Client: The target is a DUF5655 domain-containing protein from an unclassified Microbacterium: MDQEPTVEQYLDGKSPEVVALYDRFIELAEGCGPFIYSVNKSAITIKGTRRGFAGVVPGDDHLRGYLDLTRAIGADPRIQRSAPYESRLFVNYFRVTSLDEMDDTFAQWLAEAYEVGRGAHLAGPKQR

The starting nanobody is: EVQLVESGGGLVQAGGSLRLSCVASGIDIEGAALAWYRQPPGNERDWVATIRGESTFYADSVKGRFTVSRDNAKNTLYLQMNSLEPEDTATYYCWDLFQDIWGQGTLVTVSS

Structure prediction before any mutation:
Amino acid sequence: MDQEPTVEQYLDGKSPEVVALYDRFIELAEGCGPFIYSVNKSAITIKGTRRGFAGVVPGDDHLRGYLDLTRAIGADPRIQRSAPYESRLFVNYFRVTSLDEMDDTFAQWLAEAYEVGRGAHLAGPKQR
Amino acid sequence: EVQLVESGGGLVQAGGSLRLSCVASGIDIEGAALAWYRQPPGNERDWVATIRGESTFYADSVKGRFTVSRDNAKNTLYLQMNSLEPEDTATYYCWDLFQDIWGQGTLVTVSS
Repeated sequence: MDQEPTVEQYLDGKSPEVVALYDRFIELAEGCGPFIYSVNKSAITIKGTRRGFAGVVPGDDHLRGYLDLTRAIGADPRIQRSAPYESRLFVNYFRVTSLDEMDDTFAQWLAEAYEVGRGAHLAGPKQR
Repeated sequence: EVQLVESGGGLVQAGGSLRLSCVASGIDIEGAALAWYRQPPGNERDWVATIRGESTFYADSVKGRFTVSRDNAKNTLYLQMNSLEPEDTATYYCWDLFQDIWGQGTLVTVSS
């Protein structure tokens, strides 16, 4: 009965400014390497070879989303909160309103998340 | 619009069991990443358990006693809580990781 939404549907009716924020986020993610979309009613999510690692929800005047890292990102006005949700991972929620906020630091956070998408966090001491 | 509604809380004696439910609307629970948190009286919210895809994860304090699961047909997340102790007394919240949205909570009181 239900159909999964598309990226186009998520962006329908959004301002050019918000679309530009989304496009910048995807451009940075593409810079990390290959990934696939897993778009659902909650978010536009992206997945690496082992798992999802990030997602975004375009708002009216902002782009919000999350990054799965092996750490909580410290104090930064772009990070709304961080929470543990398994033994090695933290979800880090972000909100950005300008392209300038998606800078080299943001790109490094996304690269860290991309490594989670490849399962790099699982290669540690629990191997038996 | 995503909404999460918890139910199933109540008063239970130590050693007892309780199953909490979280009914979701506006999302398909099968594709979501969902968690349970709890807030003991006078304290911050603590992570309890997460389900994402086929994987489940638990806080050390509840491992072996609590089980998170979902019923995709009913669009409902469950938390089965066994061997309850007074320290499990808290308001339990369902949380959607992707949207960072919370339900309103359901109170569990475990008495001696």

Where does it sit?

Consultant: Across strands carrying target Y66, D68, Y85, E86, V91 and Y93, and loops carrying K41, S42 and R51. Numbering is sequential along each chain, without an antibody scheme. All structures and binding effects here come from computation, not measurement.

Client: What does T50V/W95V/L97M do?

Consultant: Binder T50 hydrogen-bonds to target Y85's backbone, while W95 and L97 in CDR3 cover target V91 and neighboring tyrosines. The mutant is predicted to destabilize the complex. No reliable pose emerges, and no single change can be blamed.

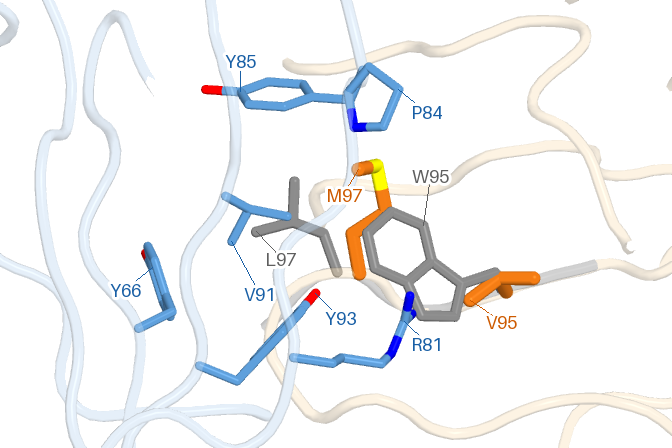
L97M and W95V overlaid on the earlier pose near target Y85, V91 and Y93, with old side chains gray, new ones orange and target residues blue. These views use one predicted model apiece and draw its polar contacts as dashes; a bond that most other predictions lack is treated as absent in the text.

Client: And A33E, in CDR1?

Consultant: A33 has no consistent contact. Glutamate is predicted to destabilize the complex, leaving its placement uncertain. Perhaps these surroundings cannot accommodate the charge.

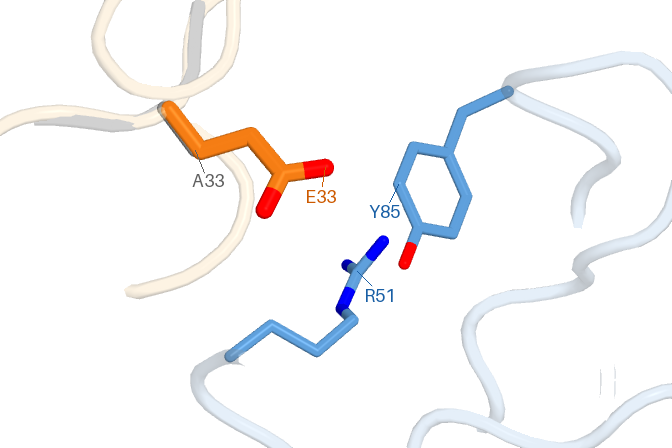
A33E overlaid on the earlier pose near target R51 and Y85.

Client: What about R52L, in CDR2?

Consultant: R52 forms a salt bridge with target D68 and a hydrogen bond with Y85, close to the positive R51. The prediction is destabilization, with no dependable pose. Leucine can make neither bond, which probably explains it.

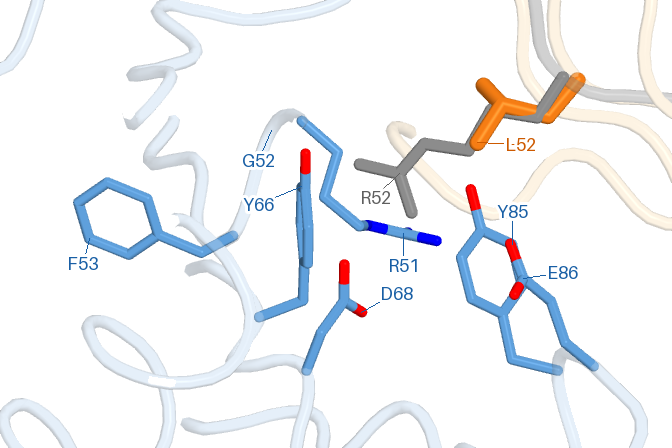
R52L near target R51, D68 and Y85.

Client: How does D28E/T50V/F98L fare?

Consultant: Binder D28 pairs with target K41, T50 meets Y85, and F98 lies against N40, S42, A43, T45 and Y66. Together the changes are predicted to destabilize the complex. The pose is unresolved; valine's lack of a hydroxyl is one possible cause.

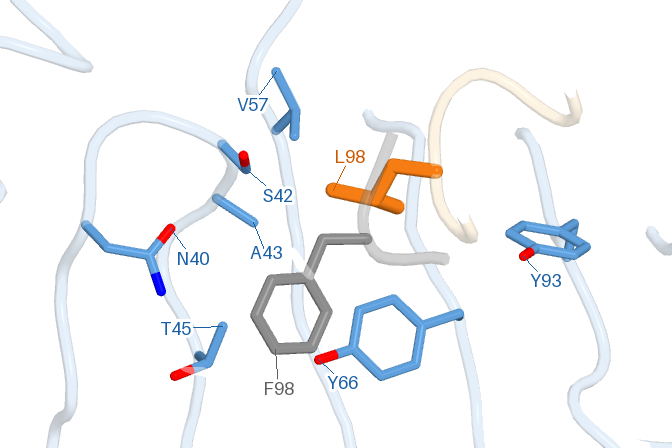
F98L near target N40, T45 and Y66.

Client: And R52K?

Consultant: This replaces the arginine bonded to target D68 and Y85. Lysine is predicted to destabilize the complex and gives no clear pose. Charge alone seems insufficient; arginine's reach and multiple hydrogen-bond donors may matter.

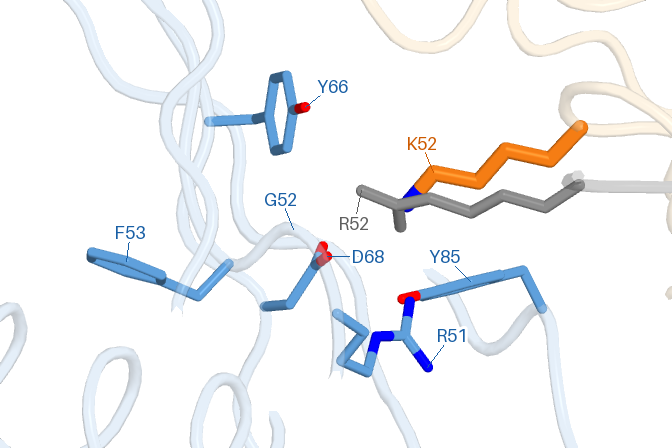
R52K near target R51, D68 and Y85.

Client: What happens with R52Y/F98E/Q99H?

Consultant: Besides R52's salt bridge and F98's packing, this alters Q99, which hydrogen-bonds to target R64 and the S42 backbone. A less stable complex is predicted, its arrangement uncertain. Losing arginine could suffice, though the effects are inseparable.

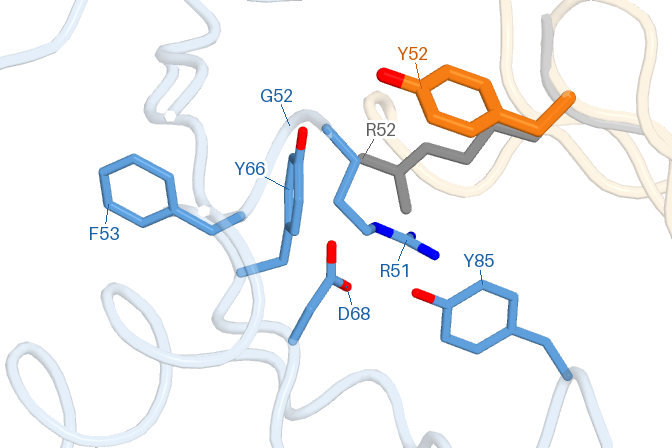
R52Y overlaid on the earlier pose near target D68 and Y85.

Client: And D96S?

Consultant: Binder D96 only grazes target S42 and Y93. Serine is predicted to destabilize the complex, without a trustworthy pose. Contacts don't explain this; aspartate might help shape CDR3.

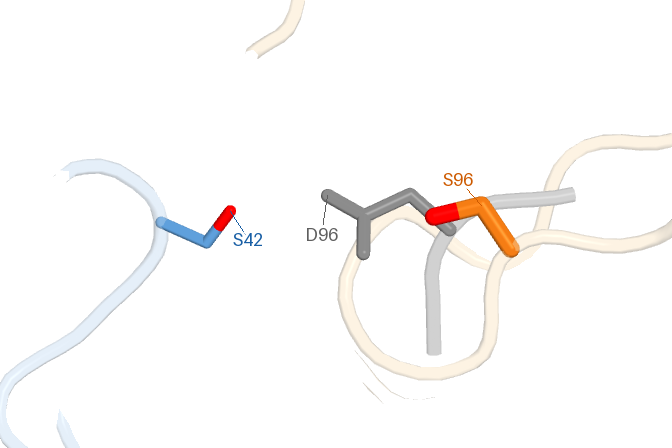
D96S near target S42.

Client: What does F98G do?

Consultant: It removes the ring resting on target N40, T45, Y66 and their neighbors. Predicted stability is essentially unchanged, and the starting design stays. Glycine merely brushes the surface, so the ring apparently contributes less than its contacts suggest.

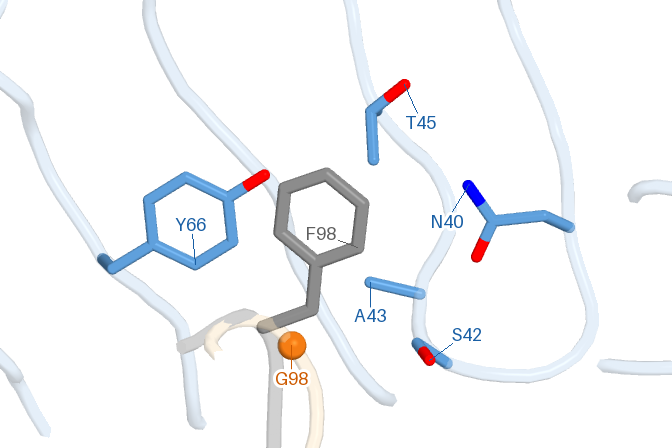
F98G near target N40, S42, A43, T45 and Y66.

Client: How about G31N?

Consultant: G31, in CDR1, hydrogen-bonds through its backbone to target N40. Asparagine is predicted to stabilize the complex, making this the best design so far. Its new hydrogen bond to target E4 probably outweighs losing the N40 bond and one between binder Q99 and target R64.

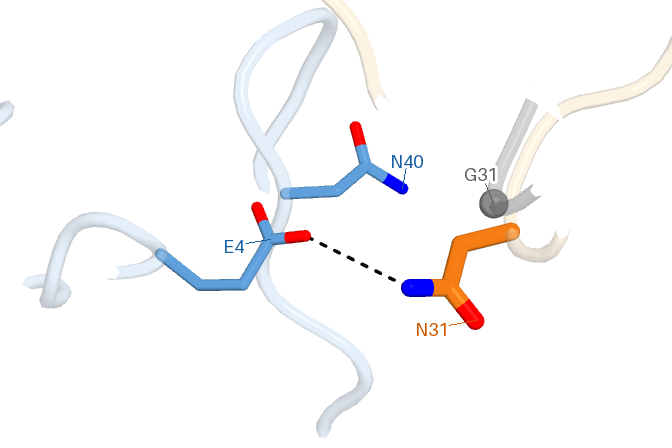
G31N near target E4 and N40.

Client: And Q99L on that design?

Consultant: Q99 now hydrogen-bonds to the backbone of target K41 and S42. The change is predicted to destabilize the complex, and no firm pose results. Leucine's nonpolar side chain presumably cannot satisfy that backbone.

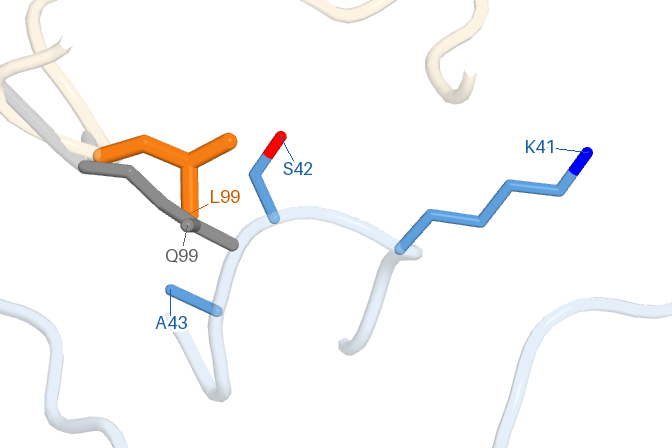
Q99L near target K41, S42 and A43.

Client: What about G26E/F57M/D100H?

Consultant: Binder G26 skims target K41, F57 leans on E86, and D100 pairs with R81 while touching Y93. The mutant is predicted to destabilize the complex greatly. Its pose is unreliable, and the loss of aspartate's charge is only one suspect.

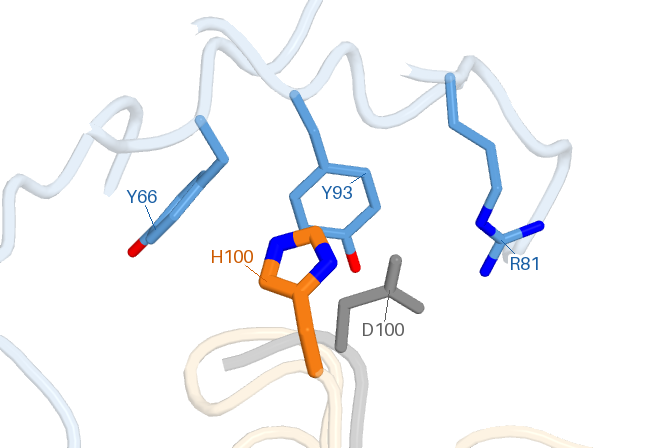
D100H overlaid on the earlier pose near target R81 and Y93.

Client: And T50M/W95D/L97K?

Consultant: These binder positions cover target Y66, Y85, V91 and Y93. Strong destabilization is predicted, with no settled pose. Aspartate in place of tryptophan would suit that hydrophobic patch poorly, but it is not tested alone.

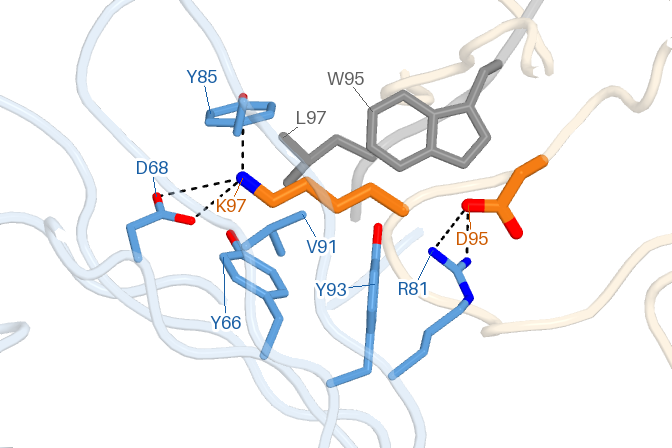
L97K and W95D near target D68, Y85, V91 and Y93.

Client: What does A33E do alongside N31?

Consultant: A33 still lacks a regular partner. The change is predicted to destabilize the complex severely, again without a credible pose. Repulsion from target D68 is a possibility.

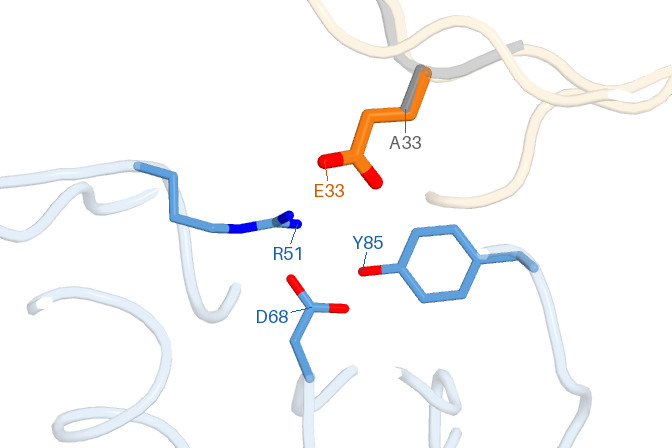
A33E overlaid on the earlier pose near target R51, D68 and Y85.

Client: How does E30R/S55R/L97K fare?

Consultant: Binder E30 and S55 make no lasting contact; L97 lies on target Y66, Y85 and V91, with a backbone hydrogen bond to Y93. The mutant is predicted to stabilize the complex and becomes the best design so far. K97 keeps those contacts and takes over bonding to target D68 and Y85 from binder R52, which turns to target E86. Lysine's hydrocarbon stem and charged tip plausibly suit this mixed surface. The new arginines find no steady partner, but may help through overall charge.

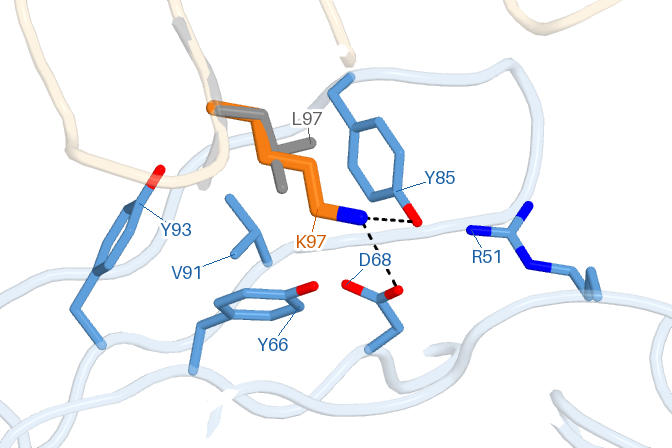
L97K near target Y66, D68, Y85, V91 and Y93.

Client: And R52W from there?

Consultant: R52 now lies against target R51 and forms a salt bridge with E86. Tryptophan is predicted to destabilize the complex sharply. It makes only glancing contact, and binder R55 ends up near the positive target R51. Bulk apparently cannot replace arginine's polar bonds.

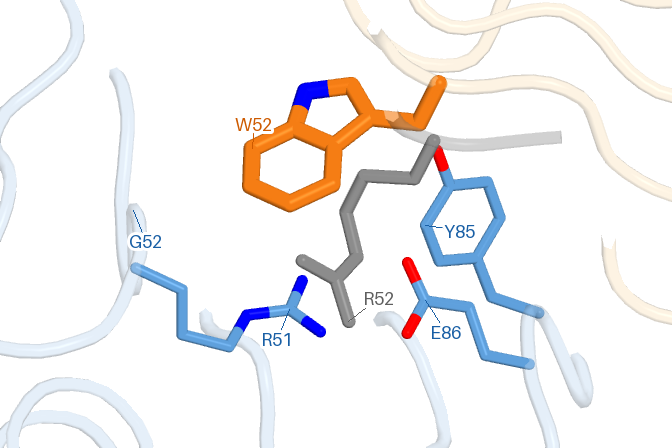
R52W near target R51, G52, Y85 and E86.

Client: What about A33E in this background?

Consultant: The alanine still touches nothing consistently. Here glutamate is predicted to stabilize the complex, so it joins the best design so far. E33 rests against target Y85 and hydrogen-bonds to it, despite the nearby D68. The recently added positive charges, perhaps especially binder K97, may offset that repulsion.

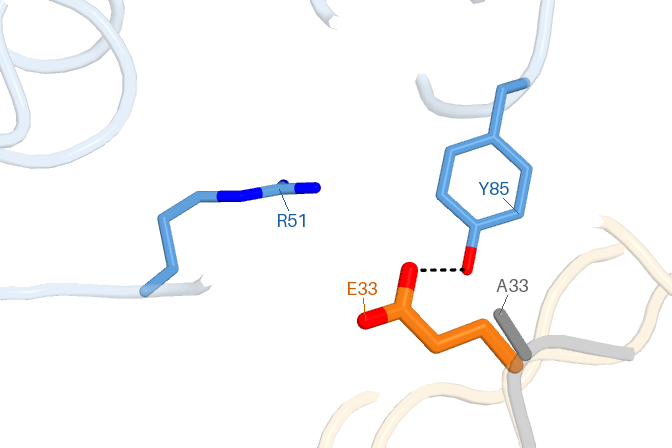
A33E near target R51 and Y85.

Client: And G26E/Y58T/K97Y?

Consultant: Binder G26 and Y58 lightly touch target K41 and S87, respectively, while K97 pairs with D68. A large destabilization is predicted. E26 and T58 have no steady contacts, and binder W47 and T50 lose interactions with target Y85. Y97 keeps the packing but offers D68 only a hydrogen bond, so the missing charge may contribute.

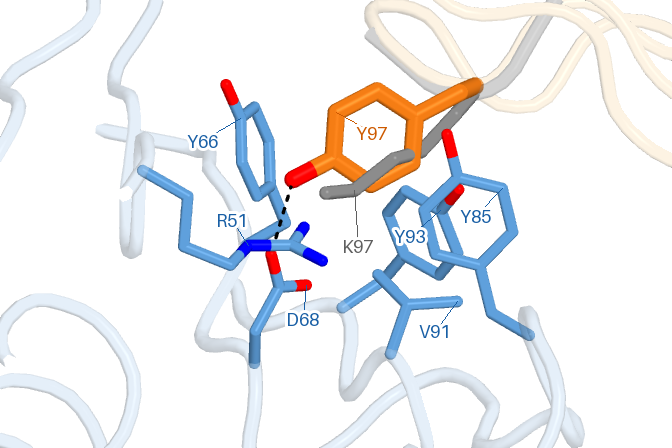
K97Y near target Y66, D68, Y85 and V91.

Client: What does F57R do?

Consultant: F57, in CDR2, rests on target E86. Arginine is predicted to stabilize the complex and is carried forward. It also lies against E86, without a salt bridge. Binder R52 leaves target R51 and E86, and binder T50's hydrogen bond moves from target Y85's backbone to its side chain. A positive neighbor probably suits E86, though the rearrangement may matter too.

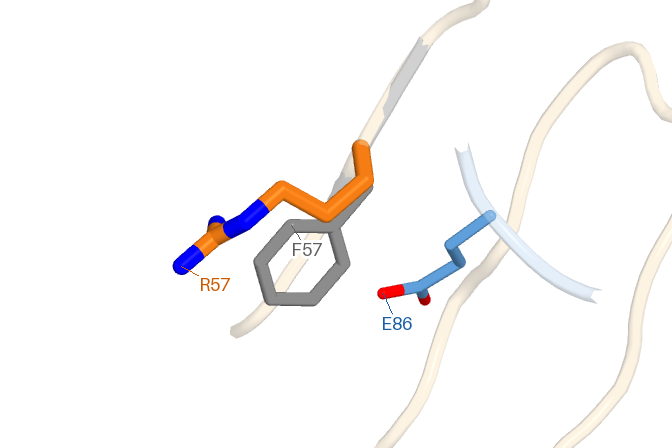
F57R near target E86, with the old binder overlaid on the new pose.

Client: And K97E?

Consultant: K97 spans target Y66, Y85 and V91 and pairs with D68. Reversing its charge is predicted to destabilize the complex heavily, leaving no convincing pose. Glutamate would likely repel D68 and binder E33.

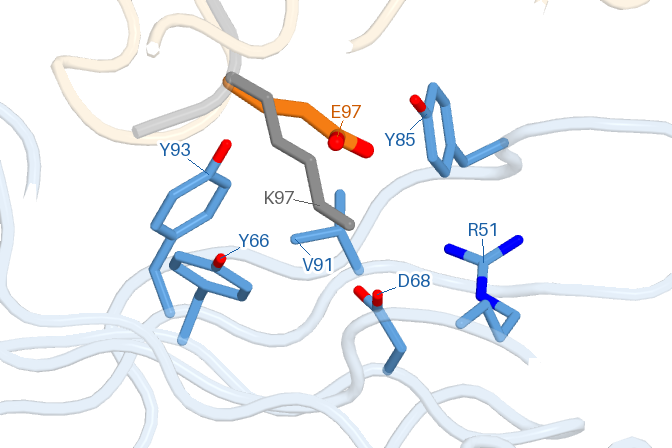
K97E overlaid on the earlier pose near target R51, D68 and Y85.

Client: Which design is best overall?

Consultant: The one carrying E30R/G31N/A33E/S55R/F57R/L97K, predicted to form a far more stable complex than the start, with a confidently modelled interface: EVQLVESGGGLVQAGGSLRLSCVASGIDIRNAELAWYRQPPGNERDWVATIRGERTRYADSVKGRFTVSRDNAKNTLYLQMNSLEPEDTATYYCWDKFQDIWGQGTLVTVSS

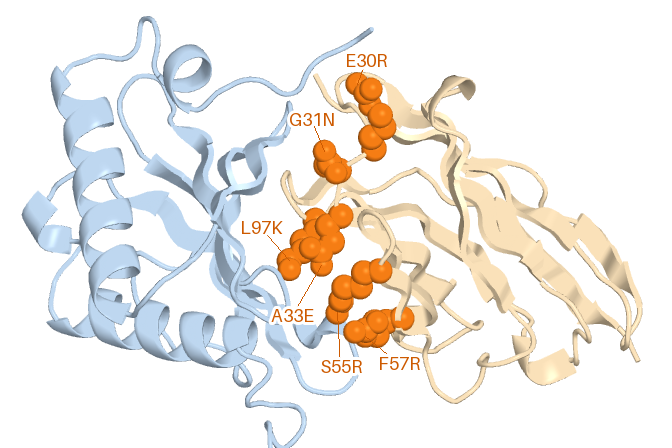
The final complex, with the target pale blue, the binder pale orange and changed side chains as orange spheres.

Client: So what does this target want?

Consultant: The predictions favor covering target Y66, Y85, V91 and Y93 with binder W95 and K97, whose positive tip reaches target D68. They favor arginines at binder 55 and 57 around target E86, and arginine at 52, which in the final model hydrogen-bonds to target S38 and T45.

Polar side chains complete the interface: binder N31 meets target E4, T50 meets Y85 and E86, Q99 meets S42 and R64, and D100 meets R81. Binder E33 ultimately pairs with target R51, but is favored only after E30R/S55R/L97K. The evidence for T50, W95 and D100 comes only from combined changes, and F98's ring looks dispensable in the starting design.

The predictions argue against replacing binder R52, even with lysine, putting an acid at 97 or leucine at 99, or trading D96 for serine despite its faint contacts.